User: The target is UPF0201 protein YN1551_1676 from Saccharolobus islandicus.

Target sequence: MVKVMVVAEVRPSEDVNKVLSAISNFFDFEKTNTRKEGIIDILVLEARTLKSLLKFHRVLRNERILDSARKYLMKGIEGNTIAFMIHKQAAAVGVLSFVDSDKESPLGAIKFYIEYQNPKEVVDWLAPRTAHGVPLWDNPIPPDV

Starting binder: SMEEREKEIEKRALELLEKFVEAMKLGSEKAFAYKAALLKYLLSEYKKGNMSYKKYKEVQHAVLKRIAKAEFEYYKRLAAQ

The predicted pose of the binder on its target:
Amino acid sequence: MVKVMVVAEVRPSEDVNKVLSAISNFFDFEKTNTRKEGIIDILVLEARTLKSLLKFHRVLRNERILDSARKYLMKGIEGNTIAFMIHKQAAAVGVLSFVDSDKESPLGAIKFYIEYQNPKEVVDWLAPRTAHGVPLWDNPIPPDV
Amino acid sequence: SMEEREKEIEKRALELLEKFVEAMKLGSEKAFAYKAALLKYLLSEYKKGNMSYKKYKEVQHAVLKRIAKAEFEYYKRLAAQ
């Protein structure tokens, strides 16, 4: 079963709709949950297909960051899950910028979790190896089983 | 020796990590404090010169992967409610 989950904290100084808009620049979510934890809201967004990441796939190419993305995505593999984070304020202006920890992104990072039985296939789809910044091949989206 | 100090630091980091993981399973507010203490401890020991840069990044990366896994399991539970 394929699952994509994106999580962000929404602080009192932030507008939840702006955080949703920032995430929607990269991710087509199907379901939302919001949970209050103290003064912070935890926004949890979900989708059941890799098609939810087609915007993410496009942005990686438009920004010409495939080599960097591959490094972060491969590093984020644990079992059947790929976990990584992107900069929240950059995301708000449509710029995809990977970060290594929450503290690298003011007001917290946007966290992505991708579950797939062969996560390397997802990495090869999103961020294939390149020659001179150009993907060596254009892998098809892995099957949703 | 440096190696002995690095092993002791790694052991203590794993103890904090176990506390964090347990707190995340229980949904305890203490999880945030354990996570913060763990990451601050590693950074502090590196800055004191008690770890090489290579070992610090290795342990930090391993710890961050474990943290991400525990947090993901928690968020899945939140989403299921």

Structures and effects here are computed, not measured, with each effect resting on a rating of the predicted interface.

What do the binder mutations Y34H, A62S, A68D and F72L do? Of these positions, only Phe72 makes substantial contact, against the target's Met5, Thr81, Tyr113 and Glu115.

Advisor: This candidate is probably a poorer predicted binder, so the starting binder remains the parent sequence. Asp68 meets target Ala83, but Leu72 retains only Tyr113, suggesting that leucine covers the patch less fully than a ring.

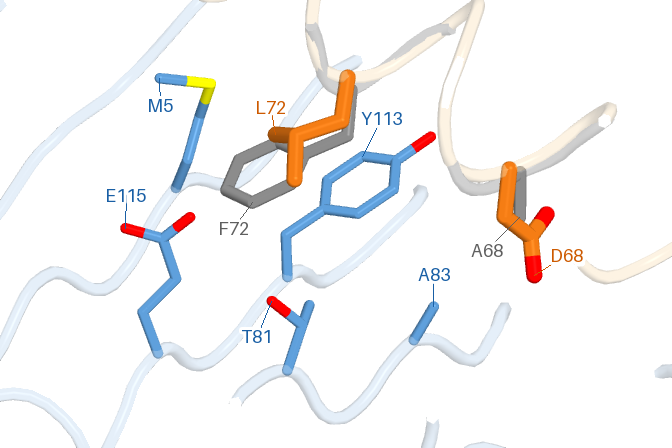
F72L and A68D near target Met5, Ala83 and Tyr113, with old side chains gray, new ones orange and target residues blue. Each close-up shows one of several predicted models, with close polar atoms joined by dashes; the text counts only contacts that most of the models share.

User: What about K35Q, H61W, F72I and A79L? Besides Phe72's contacts, Lys35 pairs with target Asp102 and His61 rests against target Lys75.

Advisor: They are predicted to weaken binding and are dropped. The binder docks differently, with Trp61 on the target's His87 and Glu104, and Ile72 on its Leu107. Losing the ring may contribute.

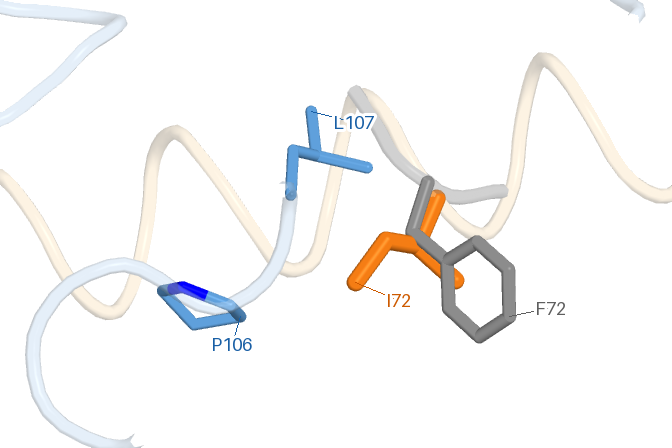
F72I near target Pro106 and Leu107, with the old binder overlaid on the new pose.

User: And M51L, K55E and K65R? Only Lys65 engages the target, through Glu78 and the Ile77 backbone.

Advisor: The set is predicted to be neutral and is not kept. Arg65 preserves the Glu78 salt bridge, though not the backbone hydrogen bond, so the two positive side chains may serve similarly here.

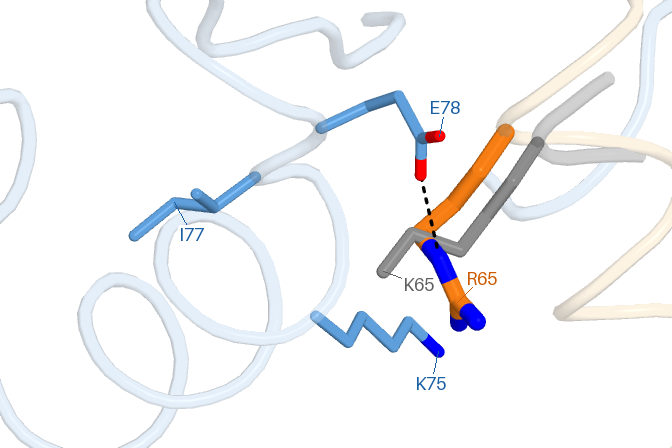
K65R beside target Lys75, Ile77 and Glu78.

User: How do H61Q, A68G and A79V fare? His61 touches target Lys75, while both alanines only graze the target.

Advisor: The modelled interface holds level, and the parent sequence stays. Val79 nestles against the target's Asn33, Val44 and Glu46, but binder Lys65 loses its salt bridge. Gains and losses may cancel.

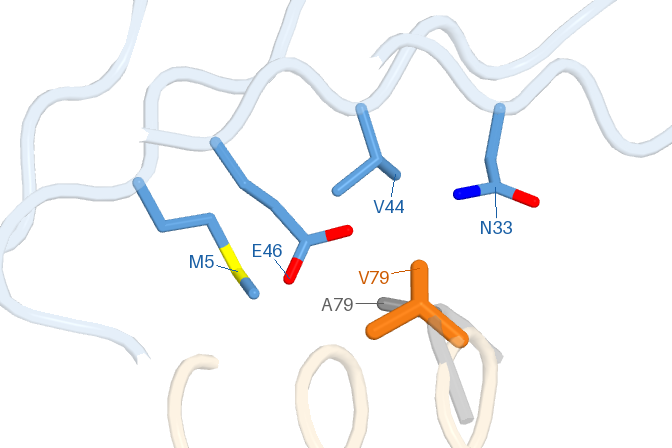
A79V among target Asn33, Val44 and Glu46.

User: What of L26K, H61N, K65R and R66K? His61 and Lys65 meet the target around Lys75 and Glu78; the other two lack steady partners.

Advisor: This is a better predicted binder and becomes the parent sequence. Arg65 and Lys66 both form salt bridges with target Glu78, and binder Lys69 now leans on it too. Surrounding that acid with positive charge plausibly helps, though no mutation is isolated.

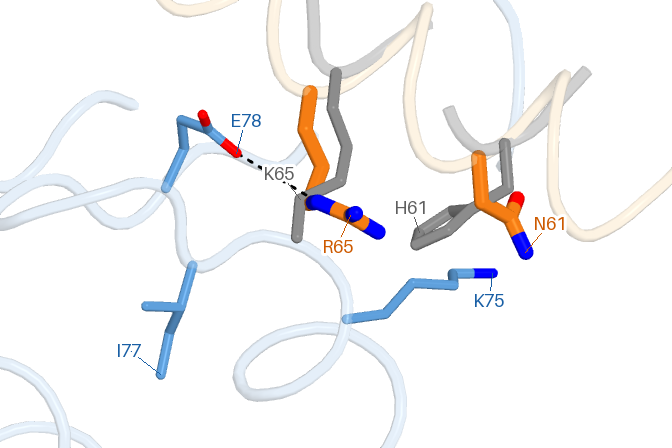
K65R and H61N beside target Lys75, Ile77 and Glu78.

User: Consider K66R, E71Y, F72L and A79E. Lys66 and Glu71 pair with the target's Glu78 and Lys111, and Phe72 covers its Met5 patch.

Advisor: The modelled interface deteriorates sharply, and the candidate is discarded. It has no reliable placement, so I can only infer that losing both the ring and the Lys111 salt bridge is costly.

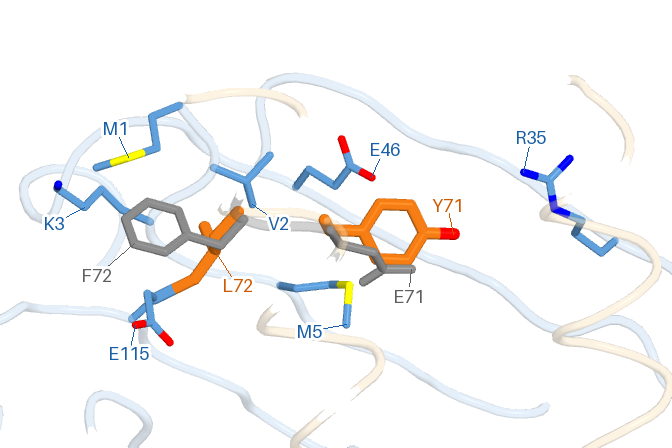
F72L and E71Y near target Lys3, Met5 and Glu115, with the old binder overlaid on the new pose.

User: What happens with K69T, F72K, K76W and L78D? Around Phe72, Lys69 hydrogen-bonds to target Asn80 and Thr81, Lys76 pairs with target Glu115, and Leu78 lies against target Arg35.

Advisor: The candidate is predicted to bind far worse and is dropped. In a shifted pose, Lys72 takes over the Glu115 salt bridge and Trp76 lies on target Lys3 and Met5, but Thr69 and Asp78 make little or no contact. The new interactions apparently cannot replace the old.

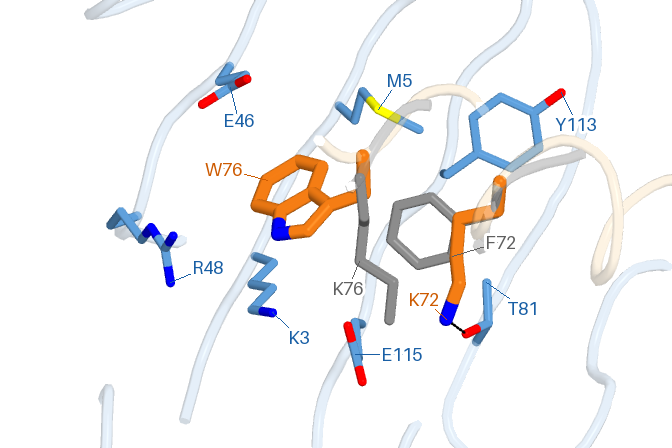
F72K and K76W near target Lys3, Met5 and Glu115.

User: And L14E, K26L, R65K and K66R? The first two positions lack steady contacts; the others hold target Glu78.

Advisor: These are predicted to be deleterious, so the parent sequence stands. Lys65 hydrogen-bonds to the target's Ile77 backbone, but both salt bridges to Glu78 vanish, a likely cause.

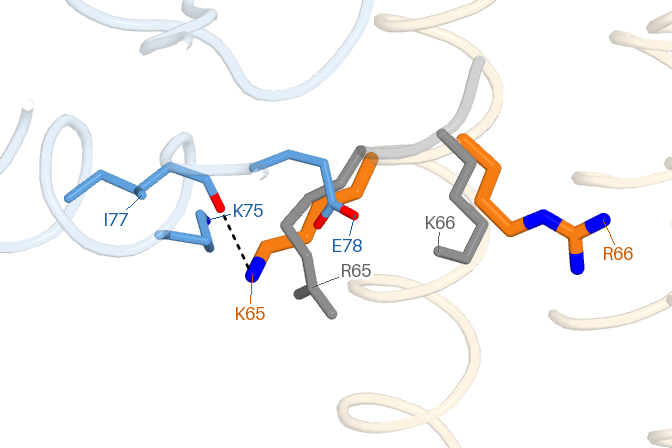
R65K and K66R beside target Ile77 and Glu78.

User: How about E58K, R65K, E71Y and Y74R? Arg65 and Glu71 pair with target Glu78 and Lys111, while Tyr74 hydrogen-bonds to target Arg35 and Glu37.

Advisor: They are predicted to weaken binding greatly and are rejected. The docking is too uncertain to interpret, though disturbing several polar contacts together could be responsible.

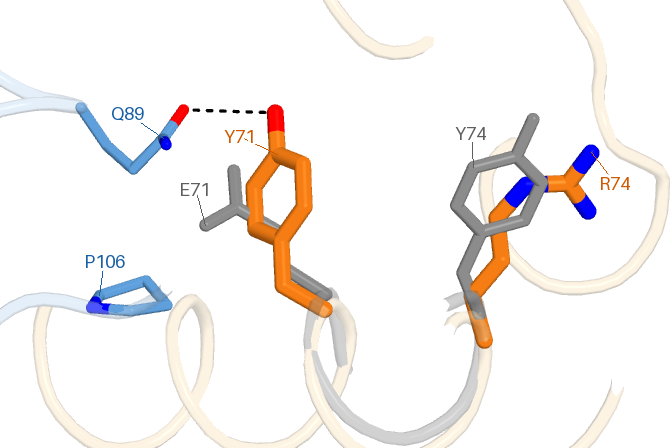
E71Y and Y74R near target Gln89 and Pro106, with the old binder overlaid on the new pose.

User: What do A68I, L78Q and A79H do? Leu78 contacts target Arg35, Ala68 brushes target Ala83 and Tyr113, and Ala79 skims the target around Val44.

Advisor: The result is a much poorer predicted binder, which is set aside. No dependable pose emerges. Isoleucine might crowd the space at binder position 68, but the contacts cannot establish that.

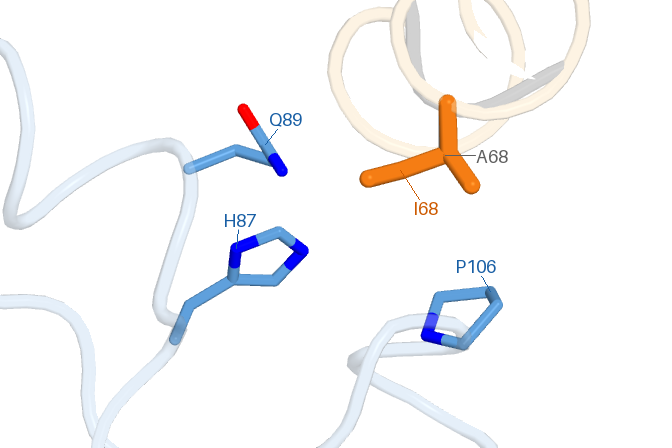
A68I near target His87, Gln89 and Pro106, with the old binder overlaid on the new pose.

User: And R65K, Y74N, Y75L and A79K? Arg65 holds target Glu78, Tyr74 reaches target Arg35 and Glu37, and Tyr75 sits on target Val7 and Tyr113.

Advisor: This set is predicted to be strongly deleterious and is not adopted. The binder cannot be placed with confidence, perhaps because the smaller replacements lack the tyrosines' reach and surface.

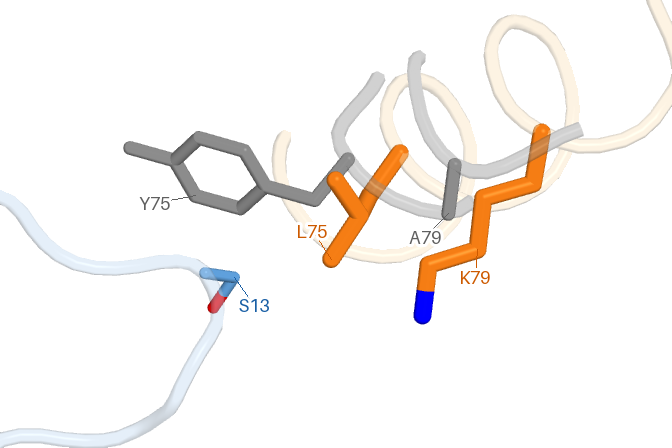
Y75L and A79K near target Ser13, with the old binder overlaid on the new pose.

User: What about R65I, K66A, F72Y and K76Y? Arg65 and Lys66 pair with target Glu78, while Phe72 and Lys76 both meet target Met5 and Glu115.

Advisor: The modelled interface deteriorates greatly, leaving the parent sequence in place. Tyr72 keeps most of the ring's packing and hydrogen-bonds to Glu115. The other three positions lose their salt bridges, which seems the likelier cause.

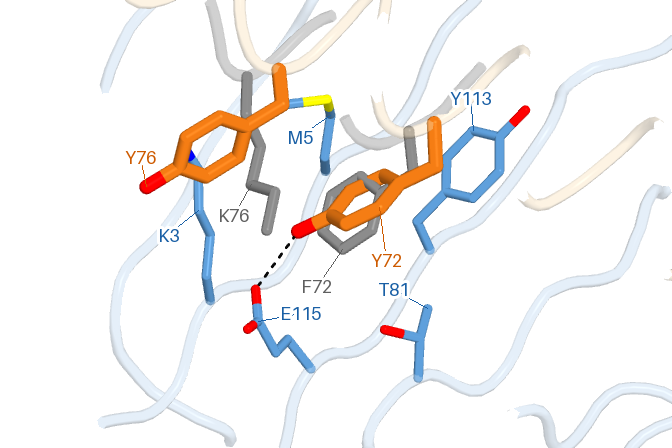
F72Y and K76Y near target Lys3, Met5 and Glu115.

User: How do E4P, S28M and A79V fare? Only Ala79 touches the target, and lightly.

Advisor: They are predicted to strengthen binding and enter the parent sequence. Val79 fits against target Asn33 and Val44, and Met28 grazes target Glu9 and Glu37. Fuller packing may help, but A79V also appears in an earlier neutral candidate, so the accompanying mutations seem to matter.

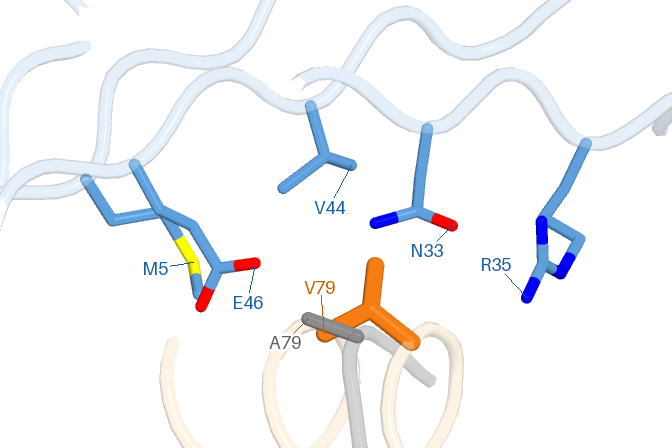
A79V among target Asn33, Arg35 and Val44.

User: What of L14E, F20V, E29K and F32K? None of the old residues steadily contacts the target.

Advisor: The modelled interface improves, and all four are carried forward. Lys32 forms a salt bridge with target Glu9, and binder Glu71 gains a hydrogen bond to target Tyr113, although binder Lys66 loses its salt bridge. The new charge pair from the second helix may contribute, but is not tested alone.

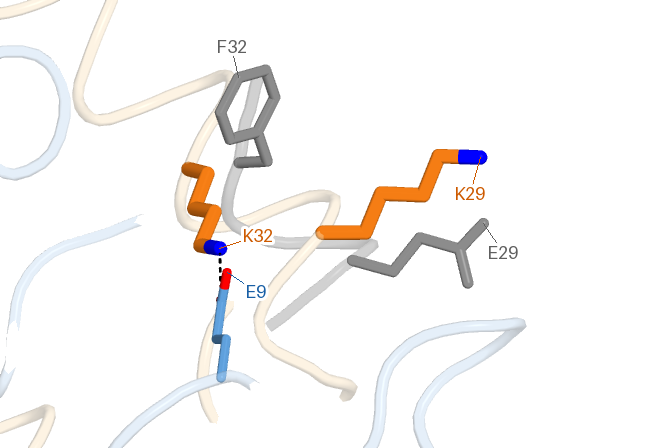
F32K and E29K with target Glu9.

User: And R65K, Y74Q and K76E? The old residues engage the target's Glu78, Glu37 and Glu115, respectively.

Advisor: This candidate is predicted to bind worse and is dropped. Lys65 lacks the salt bridge, Gln74 has no steady partner, and Glu76 pairs with target Lys3 but sits near the like charge of Glu115. A poorer match to these acids probably explains it.

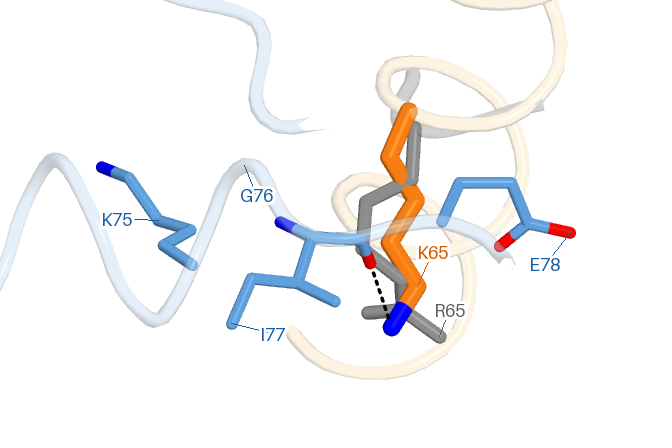
R65K beside target Lys75, Ile77 and Glu78.

User: What happens with F72Y, L78E and V79Y? Phe72 covers the target's Met5 patch, Leu78 lies on its Arg35, and Val79 meets its Asn33 and Val44.

Advisor: Predicted binding is about unchanged, so the parent sequence stays. Tyr72 adds a hydrogen bond to target Glu115, Glu78 of the binder keeps only a backbone bond to Arg35, and Tyr79 spreads over target Arg35, Ile42 and Val44. Tyrosine seems tolerated at both positions, though gains may mask losses.

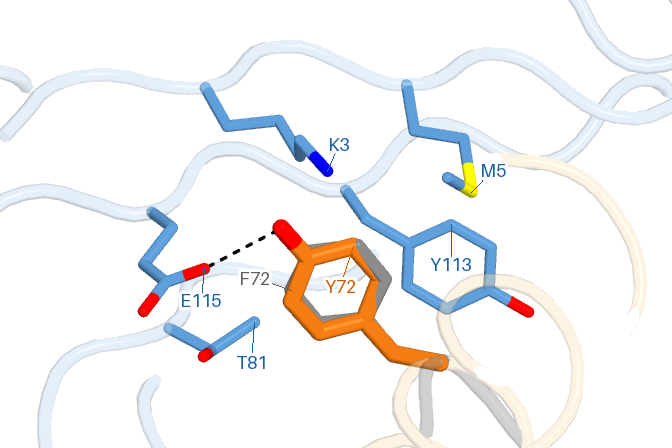
F72Y near target Met5, Tyr113 and Glu115.

User: Which design is best overall?

Advisor: The one carrying E4P, L14E, F20V, L26K, S28M, E29K, F32K, H61N, K65R, R66K and A79V. It is predicted to bind far better than the start, with a confidently modelled interface.

Final binder: SMEPREKEIEKRAEELLEKVVEAMKKGMKKAKAYKAALLKYLLSEYKKGNMSYKKYKEVQNAVLRKIAKAEFEYYKRLVAQ

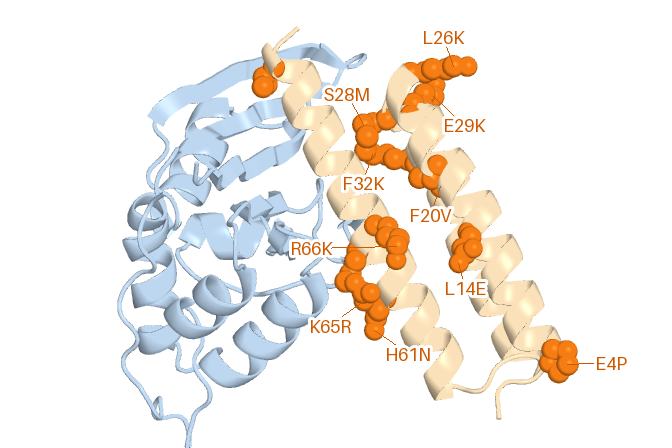
The final complex, with the target pale blue, the binder pale orange and side chains that differ from the start as orange spheres.

User: What does this target want from a binder?

Advisor: The predictions favor a helix that lays aromatic rings across the target's strands: phenylalanine or tyrosine at binder position 72 over Met5, Thr81 and Tyr113, and the binder's Tyr75 over Val7, Ile42 and Tyr113. Binder Leu78 and Val79 extend this packing to target Arg35, Asn33 and Val44.

Around that core, they favor complementary charges. Binder Arg65, Lys76 and Lys32 meet target Glu78, Glu115 and Glu9, respectively, and binder Glu71 meets target Lys111. The binder's Lys69 and Tyr74 add hydrogen bonds to target Thr81 and Glu37.

Because the mutations come in groups, individual roles remain inferences. Still, the predictions argue against nonaromatic residues at binder position 72, against replacing its Glu71, Tyr74 or Tyr75, and against removing the positive charges that face the target's Glu78 and Glu115.